Biochemist: The target is an Enterobacteriaceae stress response protein: MQKKMTVDFANTMHDGASVSLRGNLISHKGEDRYVFRDKSGEINVVIPAAVFDGREVQPDQMINISGSLDKKSAPAVVRVTHLQK

The starting antibody Fv is: VH: DVQLQESGPSLVKPSQTLSLTCSVTGDVDEDEVWSWIRKFPGNRLEYMGYVESDGDTNYNPSLKSRISITRDTSKNQYYLDLNSVTTEDTATYYCANFSLQYWGQGTLVTVSA VL: DIVLTQSPATLSVTPGNSVSLSCRASQSIDDNLHWYQQKSHESPRLLIKYANKLQSGIPSRFSGSGSGTDFTLSINSVETEDFGMYFCQQRYNLPLTFGGGTKLEIK

Co-folded model of the target and the binder:
């Protein structure tokens, strides 16, 4: 079971770190890029269509996401590999 | 809201272990990460390390061989142990949440023979 | 370790005037820079997260700007309760580090 963390904590981790977050998708930045928010802050995420798997996610729906942190370029993003309602 | 309170001795002798407790009350997020920070004479702040909800830790490399941060989830208490102290460890010690939004009042620990 | 250099070390100001405090990072930290205030005999207080996000309950005369390596905390029309120490902190990589602080004092 992958341990849940806050966005603020995830932002401090090294490139390539595994992250697991719970919060909301509050903005779509185009393509597969979104802003994810929890009580601690916001982080950019990349969620491919295949990961949504035909599901719709509203801004007020809390979801769990997991993936890896990519800090190779600014701003950092989480590359999401799993999404669960 | 969350309230934090540090407790422990105010005087520790060189070579001994400095042990402090952080007691947390209020709307505690079960997934919160708890930090220890210290402020030296002369206003220099040092982030010492943190403990995660599952007990995992990360320590400032400057302290790694001497520091231990632990928790008792059932009591919402978080503990700092700093081994083999010297007078250079004299500082005000704070506990805080990870984002450093909530801080304890701080406790001055003097290391003196 | 990422080093943060704050300048000036001490800044004297007459209440009502505006000031800017500098924090410079030894490498790019994007916007991962927080600002704290610490008054005498008090614990630090979080003012700004992520370079420019003013925290709830903090007066709007405080603002932050910058990204990369150069960051500024501005106080528009300093009030007497603003005197004290100001610290920046990077949260880009572990270990988290603080700047050396700027003392804001009455002129």
């Amino acid at each position: 079971m992958q341990k849940k963390m806050t966005v603020d904590f995830a932002n401090t981790m090294h490139d390539g770190a595994s992250v697991s977050l719970r919060g909301n998708l509050i903005s779509h930045k185009g393509e597969d890029r979104y802003v994810f928010r929890d009580k601690s802050g916001e982080i950019n995420v990349v969620i491919p269509a295949a990961v949504f798997d035909g599901r719709e996610v509203q801004p007020d729906q809390m979801i769990n996401i997991s993936g890896s942190l990519d800090k190779k370029s600014a701003p950092a993003v989480v590359r999401v590999t799993h999404l669960q309602k | 809201d969350v309230q934090l309170q540090e407790s422990g001795p105010s005087l520790v002798k060189p070579s001994q272990t400095l042990s402090l407790t952080c007691s947390v009350t209020g709307d505690v997020d079960e997934d919160e990460v708890w930090s220890w920070i210290r402020k030296f004479p002369g206003n220099r702040l040092e982030y010492m390390g943190y403990v995660e909800s599952d007990g995992d830790t990360n320590y400032n490399p400057s302290l790694k061989s001497r520091i231990s941060i632990t928790r008792d989830t059932s009591k919402n208490q978080y503990y700092l142990d700093l081994n083999s102290v010297t007078t250079e460890d004299t500082a005000t010690y704070y506990c805080a949440n990870f984002s450093l939004q909530y801080w304890g009042q701080g406790t001055l620990v003097t290391v003196s023979a | 370790d990422i080093v943060l250099t704050q300048s000036p070390a001490t800044l004297s100001v007459t209440p009502g005037n505006s000031v800017s405090l500098s924090c410079r990072a030894s490498q790019s930290i994007d916007d991962n820079l927080h600002w704290y205030q610490q008054k005498s005999h008090e614990s630090p207080r979080l003012l700004i997260k992520y370079a420019n996000k003013l925290q709830s309950g903090i007066p709007s005369r405080f603002s932050g700007s910058g990204s990369g390596t150069d960051f500024t905390l501005s106080i528009n029309s300093v009030e007497t309760e603003d005197f004290g120490m100001y610290f920046c902190q990077q949260r880009y990589n572990l270990p988290l580090t603080f700047g050396g602080g700027t003392k804001l004092e009455i002129k």

Structural biologist: All the structures and binding effects here are computed predictions, with no laboratory measurement behind them.

Biochemist: Numbering each chain sequentially, heavy (HC) and light (LC), take HC p.Asp56Ser/LC p.Asn32Ala. Asp56 in CDR-H2 forms a salt bridge with target Lys3, and Asn32 in CDR-L1 grazes target Asn11. Does this mutant bind more tightly or more loosely than the parent, our best design so far?

Structural biologist: More loosely, by prediction. Ser56 only brushes Lys3, and Ala32 has no stable contact. Losing the charge pair is a plausible cost, though the alanine may contribute.

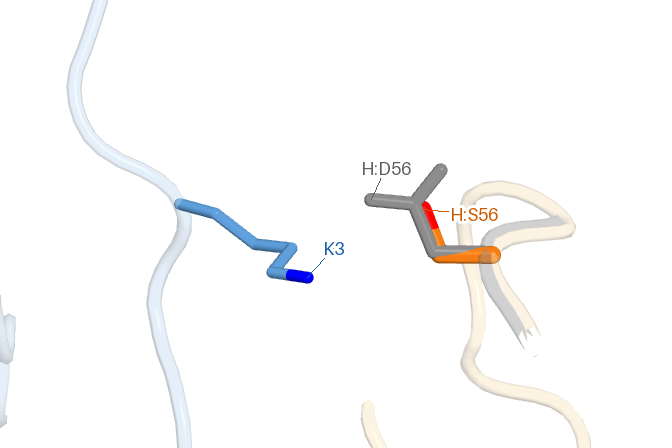
HC p.Asp56Ser beside target Lys3, with the old side chain gray, the new one orange and the target blue. In every panel, a dashed line is a polar contact in that particular model; the text counts only contacts that most of the models share.

Biochemist: LC Tyr50 in CDR-L2 hydrogen-bonds to target Asp8 and Asn11, and LC Asn32 skims Asn11. Is binding impaired by LC p.Asn32Tyr/p.Tyr50His?

Structural biologist: Yes, it is predicted to be. Tyr32 packs against Asn11 and hydrogen-bonds to it, and the HC Ser99 backbone bonds to Asp8, but His50 loses touch. Those gains apparently cannot replace the longer tyrosine's reach.

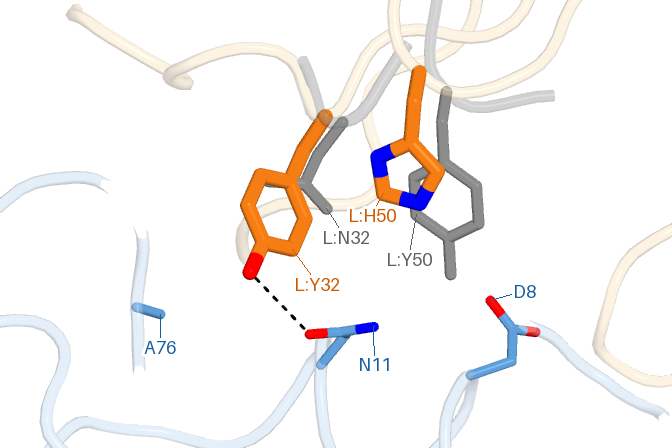
LC p.Asn32Tyr/p.Tyr50His with target Asp8, Asn11 and Ala76.

Biochemist: LC p.Tyr50Met/p.Leu96Tyr replaces that same tyrosine, plus a CDR-L3 leucine resting on target Thr12. Does it retain, exceed or fall short of the parent's binding?

Structural biologist: It falls far short in the prediction. No reliable bound arrangement emerges, so there are no contacts to interpret. Methionine lacks the hydroxyl and Tyr96 might crowd Thr12, but both explanations are guesses.

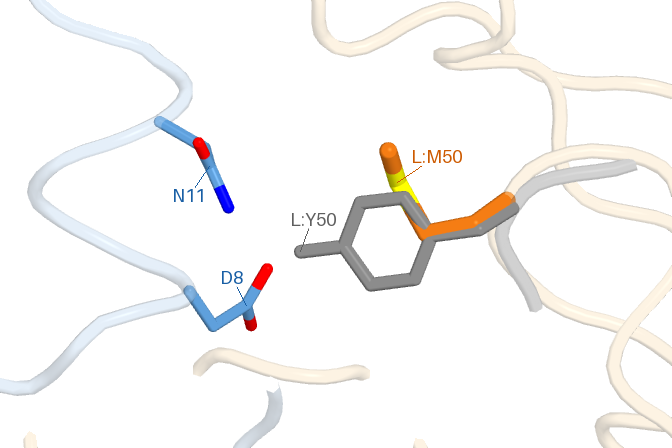
LC p.Tyr50Met laid onto the parent's pose, near target Asp8 and Asn11.

Biochemist: What would you expect from HC p.Asp56Glu/LC p.Arg91Val? Asp56 pairs with target Lys3, and Arg91 in CDR-L3 with target Asp8.

Structural biologist: Expect much weaker binding. Glu56 keeps the charge but loses the contact, and Val91 merely grazes target Asn11 and Thr12. LC Lys49 takes up a salt bridge with Asp8, seemingly a poor substitute for the arginine's.

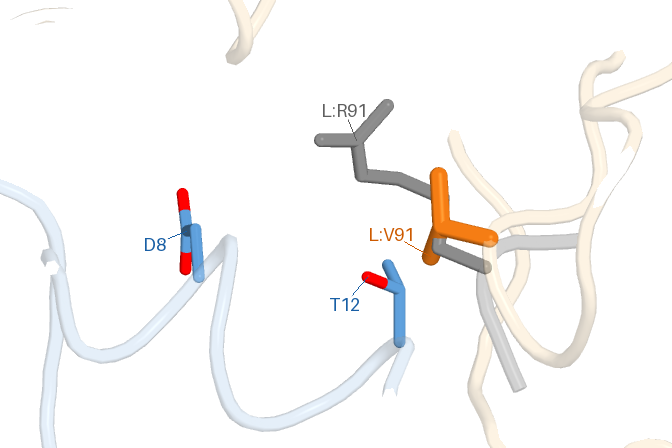
LC p.Arg91Val with target Asp8 and Thr12.

Biochemist: HC Ser99 in CDR-H3 lightly touches target Asp8, and framework LC Lys49 hydrogen-bonds to the target Ser40 backbone. Is HC p.Ser99Arg/LC p.Lys49Gln tighter or looser?

Structural biologist: Looser, as modelled. Arg99 packs against Asp8 and forms a salt bridge, but LC Tyr50 and Arg91 lose their bonds to it, Arg91 gaining a backbone hydrogen bond to target Thr12. Gln49 disengages. The new arginine seems to displace existing partners instead of adding to them.

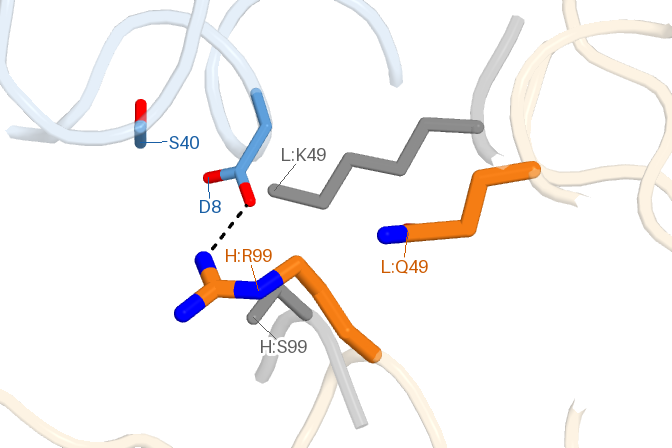
HC p.Ser99Arg/LC p.Lys49Gln with target Asp8 and Ser40.

Biochemist: In CDR-H2, Glu52 and Asp56 form salt bridges with target Lys3, and Glu52 also lies against target Phe9. Does HC p.Glu52Asp/p.Asp56His impair binding?

Structural biologist: Yes, according to the prediction. Neither new residue holds a contact. Shortening one acid while removing the other probably leaves this loop less attractive to the lysine.

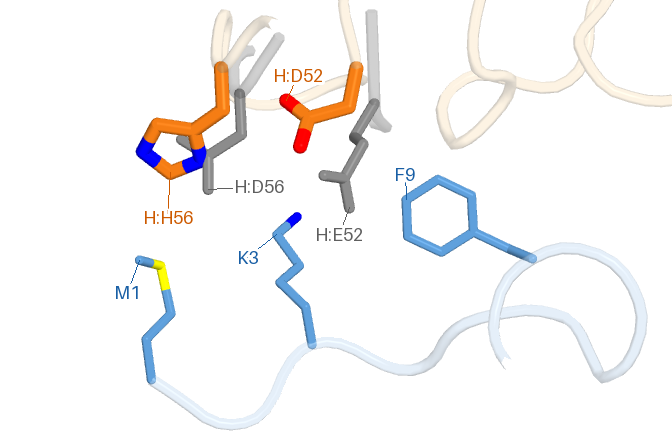
HC p.Glu52Asp/p.Asp56His with target Met1, Lys3 and Phe9.

Biochemist: HC p.Glu52Asp/LC p.Leu94Gly shortens that same glutamate and removes a CDR-L3 side chain that grazes target Thr12. Does it match, exceed or fall below the parent?

Structural biologist: It roughly matches it in computed binding. Asp52 loses the Phe9 packing but this time keeps the Lys3 salt bridge, while Gly94 makes no lasting contact. The shorter acid looks tolerable with HC Asp56 present.

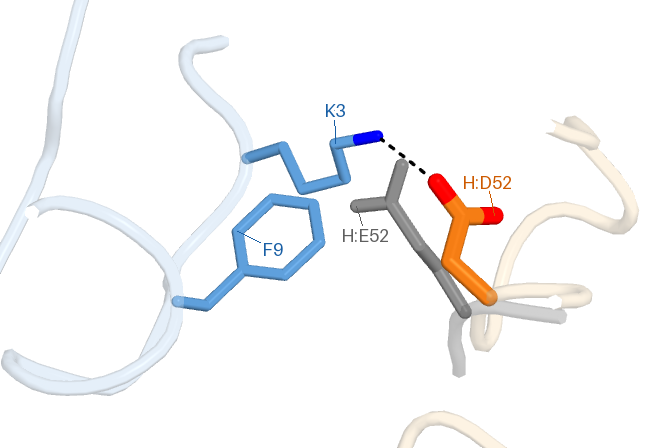
HC p.Glu52Asp with target Lys3 and Phe9.

Biochemist: What should we expect from HC p.Ser99Gly/LC p.Leu96Val? The serine brushes target Asp8, and the leucine packs against target Thr12.

Structural biologist: Probably stronger binding, and this mutant becomes the parent. Gly99 still only brushes Asp8, and Val96 loses contact. The gains are elsewhere in the LC: Lys49 pairs with Asp8, Tyr50 packs against target Asn11, and the Arg91 backbone hydrogen-bonds to Thr12. Smaller side chains may let the target's helix settle better, though neither change is isolated.

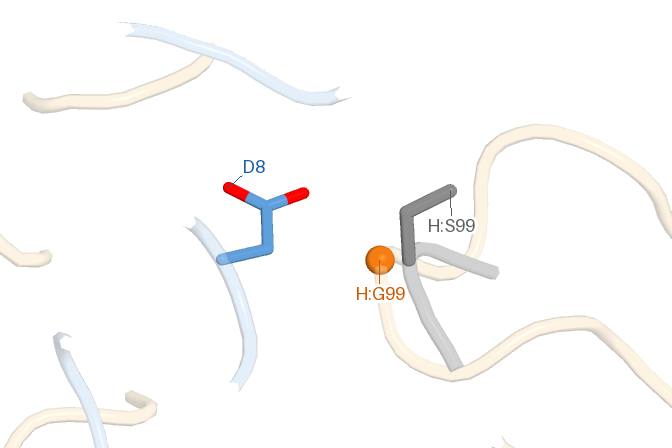
HC p.Ser99Gly beside target Asp8.

Biochemist: LC Lys49 now engages target Asp8 and the Ser40 backbone, while LC Tyr50 bonds to target Asp8 and Asn11. Does LC p.Lys49Ser/p.Tyr50Phe tighten or loosen binding?

Structural biologist: It is predicted to loosen it. Ser49 makes no stable contact, and Phe50 only skims those target residues. The charge and the hydroxyl disappear together, and this polar patch probably misses one or both.

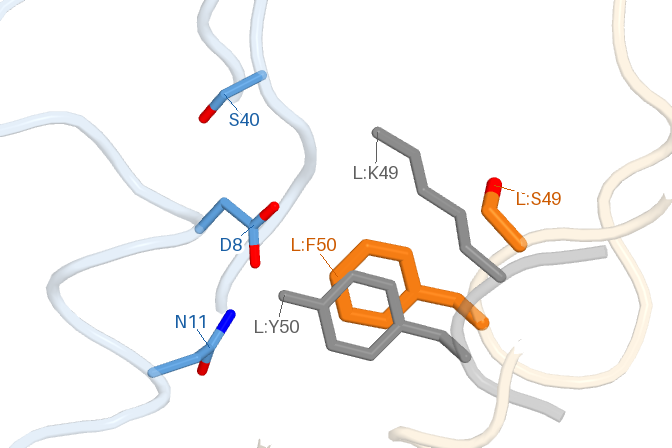
LC p.Lys49Ser/p.Tyr50Phe with target Asp8, Asn11 and Ser40.

Biochemist: Val33 in CDR-H1 sits against target Phe9, and Ser53 in CDR-H2 has no regular partner. Is binding impaired by HC p.Val33Ile/p.Ser53Tyr?

Structural biologist: No, predicted binding improves, and both changes carry forward. Ile33 stays against Phe9, and Tyr53 packs along target Lys3. Added nonpolar surface plausibly outweighs what is lost: HC Asp31 packing on target Lys4, LC Asp30 packing on target Ala74, and the salt bridge from LC Lys49 to target Asp8.

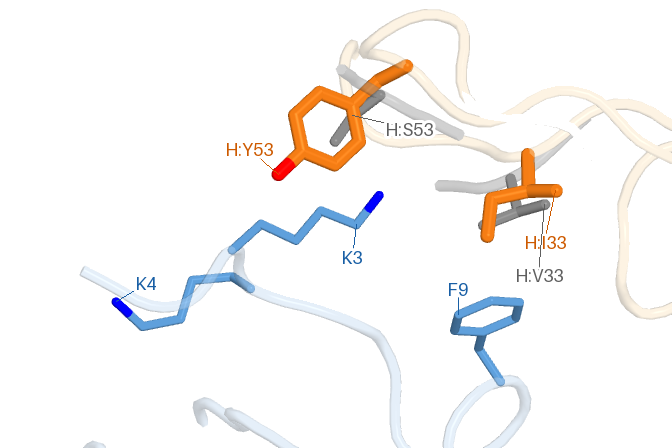
HC p.Val33Ile/p.Ser53Tyr with target Lys3, Lys4 and Phe9.

Biochemist: HC Ile33 and HC Tyr50, in CDR-H2, both press against target Phe9. Does HC p.Ile33Phe/p.Tyr50Gly retain, exceed or fall short of the parent's binding?

Structural biologist: It falls short, as computed. Phe33 still meets Phe9, but Gly50 offers nothing. HC Tyr53 also leaves target Lys3, and LC Asp30 lets go of target Pro75 and Ala76. A ring at 33 apparently cannot compensate for removing the one at 50.

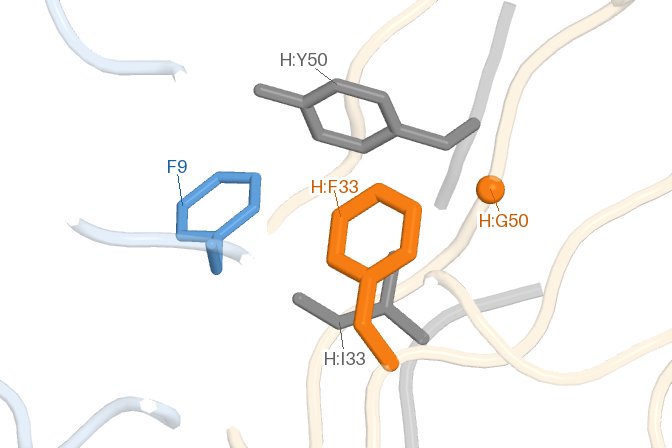
HC p.Ile33Phe/p.Tyr50Gly around target Phe9.

Biochemist: What would you expect from LC p.Asn32Ile/p.Val96Leu? Asn32 grazes target Asn11, and Val96 is out of steady contact.

Structural biologist: Stronger binding is expected, making this the new parent. Ile32 packs against Asn11, while the restored Leu96 just brushes target Thr12. LC Tyr50 trades its hydrogen bonds for packing on target Gly41, LC Asn93 bonds to target Lys71, and LC Arg91 loses its backbone bond to Thr12. The isoleucine's fit may drive the gain, but the leucine could share the credit.

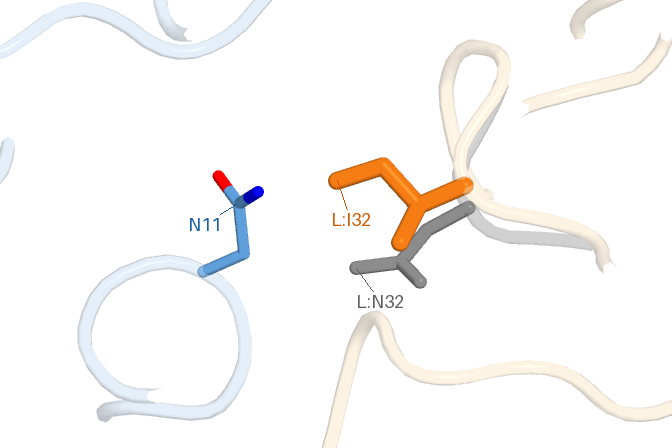
LC p.Asn32Ile beside target Asn11.

Biochemist: With LC Tyr50 against target Gly41 and LC Leu96 brushing target Thr12, is LC p.Tyr50Gln/p.Leu96Gln tighter or looser?

Structural biologist: Neither; predicted binding is about equal, and the parent stays. Gln50 packs against target Glu42 and hydrogen-bonds to its backbone, and LC Lys53 packs there too. Gln96 has no stable contact, and LC Asn93 releases target Lys71. Gains and losses seem to cancel.

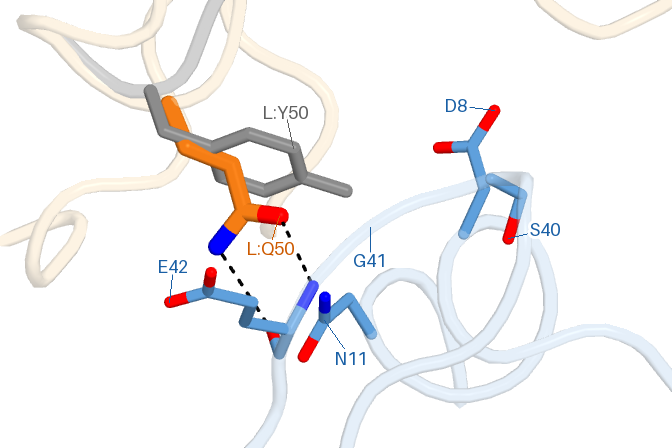
LC p.Tyr50Gln with target Asp8, Asn11, Ser40, Gly41 and Glu42.

Biochemist: LC Arg91 pairs with target Asp8, while LC Tyr92 packs against target Lys71 and bonds to it through its own backbone. Does LC p.Arg91Tyr/p.Tyr92Asn impair binding?

Structural biologist: Yes, severely in the prediction. Tyr91 touches Asp8 but cannot balance its charge. Asn92 keeps the backbone bond without the packing, and LC Asn93 loses its bond to Lys71. CDR-L3 probably suffers at both sites.

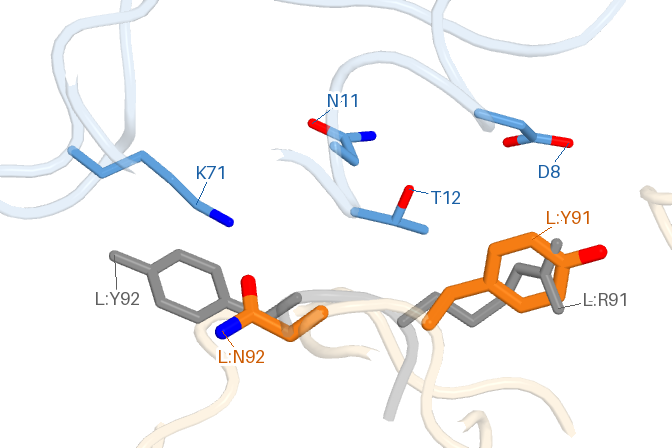
LC p.Arg91Tyr/p.Tyr92Asn with target Asp8, Asn11, Thr12 and Lys71.

Biochemist: Asp29 in CDR-H1 forms a salt bridge with target Lys39. Asp30 in CDR-L1 rests on target Pro75 and hydrogen-bonds to the Ala76 backbone. Does HC p.Asp29Val/LC p.Asp30Ala match, exceed or fall below the parent?

Structural biologist: Its modelled binding falls below. Val29 loses contact, and Ala30 keeps only the Pro75 packing. Nonpolar side chains cannot replace these polar links to the target's loops, which likely explains the decline.

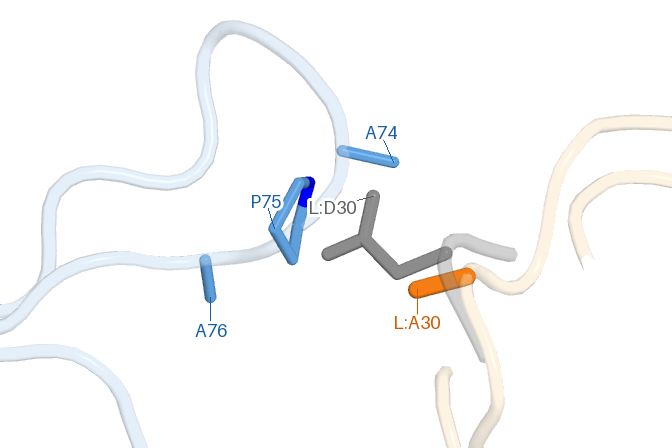
LC p.Asp30Ala with target Ala74, Pro75 and Ala76.

Biochemist: What should we expect from HC p.Glu52Asp/p.Tyr53Gly? Glu52 engages target Lys3 and Phe9, while Tyr53 now only skims target Lys3 and Lys4.

Structural biologist: Expect roughly unchanged binding, so the parent stands. Both new residues lose contact, and even HC Asp56 gives up its Lys3 salt bridge. The contacts don't explain this tolerance, but it suggests that Tyr53 and the full set of Lys3 bridges are dispensable in this parent.

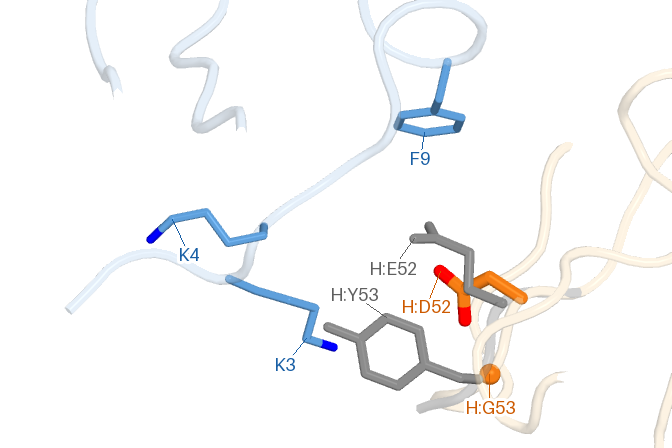
HC p.Glu52Asp/p.Tyr53Gly with target Lys3, Lys4 and Phe9.

Biochemist: LC p.Tyr50Ala/p.Tyr92Thr replaces the rings lying against target Gly41 and Lys71. Is it tighter or looser?

Structural biologist: Far looser, by prediction, with no dependable placement on the target. Removing two large side chains may strip away too much contact surface, but their separate effects are unknown.

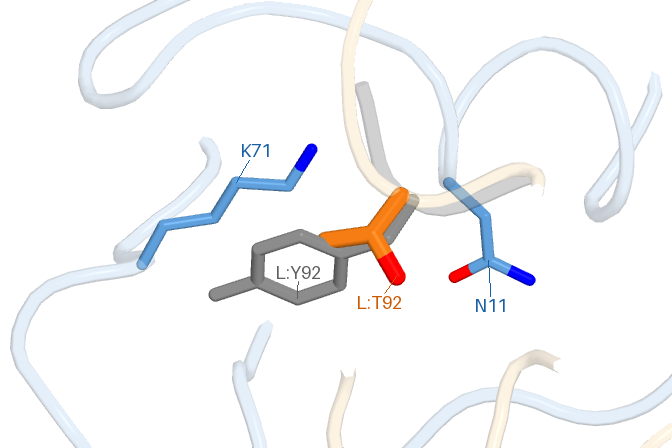
LC p.Tyr92Thr laid onto the parent's pose, near target Asn11 and Lys71.

Biochemist: HC Tyr50 packs against target Phe9, and LC Arg91 pairs with target Asp8. Is binding impaired by HC p.Tyr50Lys/LC p.Arg91Trp?

Structural biologist: Yes, predicted binding weakens, and the antibody docks differently. Lys50 forms a salt bridge with target Asp53, and Trp91 lies against target Pro48, Val51 and Thr81. Losing partners for both Phe9 and Asp8 presumably undermines the original pose.

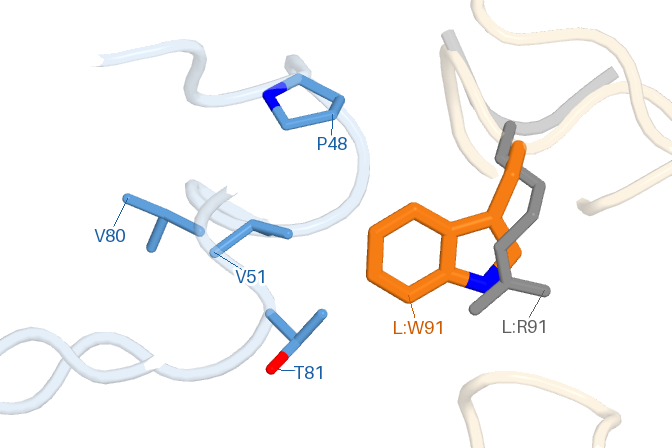
LC p.Arg91Trp near target Pro48, Val51, Val80 and Thr81, with the parent laid onto the new pose.

Biochemist: Which design is best overall?

Structural biologist: The one carrying HC p.Val33Ile/p.Ser53Tyr/p.Ser99Gly/LC p.Asn32Ile, with LC 96 back to leucine. It is predicted to bind far better than the start, with a confidently modelled interface: VH: DVQLQESGPSLVKPSQTLSLTCSVTGDVDEDEIWSWIRKFPGNRLEYMGYVEYDGDTNYNPSLKSRISITRDTSKNQYYLDLNSVTTEDTATYYCANFGLQYWGQGTLVTVSA VL: DIVLTQSPATLSVTPGNSVSLSCRASQSIDDILHWYQQKSHESPRLLIKYANKLQSGIPSRFSGSGSGTDFTLSINSVETEDFGMYFCQQRYNLPLTFGGGTKLEIK

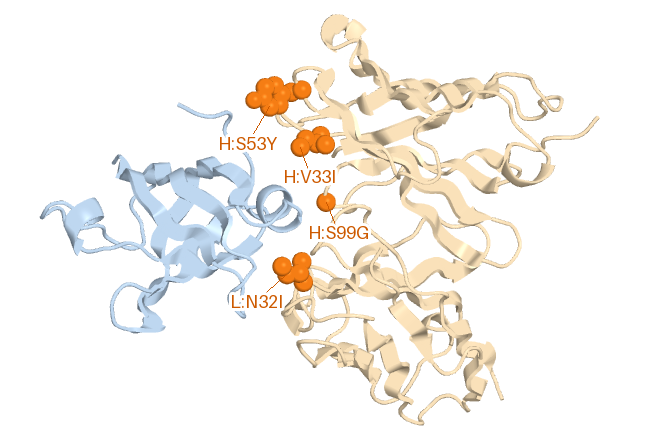
The final complex, with the target pale blue, the binder pale orange and side chains differing from the start as orange spheres.

Biochemist: What does this target want from a binder?

Structural biologist: The predictions favor a close fit around the target's helical Asp8, Phe9, Asn11 and Thr12. Asp8 suits a positive charge at LC 91, where every mutant lacking arginine fares worse. Phe9 suits nonpolar and aromatic neighbors: HC Ile33, Tyr50 and Phe98. Favored designs also have glycine at HC 99 and isoleucine at LC 32, against Asn11.

Around that core, they favor acids at HC 29 for target Lys39, at LC 30 for the Ala76 backbone, and in CDR-H2 for Lys3, with some latitude at HC 52. LC Tyr92 packs against target Lys71, and LC Lys53 pairs with target Glu42. LC 50 suits tyrosine, or glutamine in the later parent.

They disfavor stripping those tyrosines or acids down to small side chains, and crowding Asp8 with another arginine. Since the changes always come in pairs, each single-position preference remains an inference.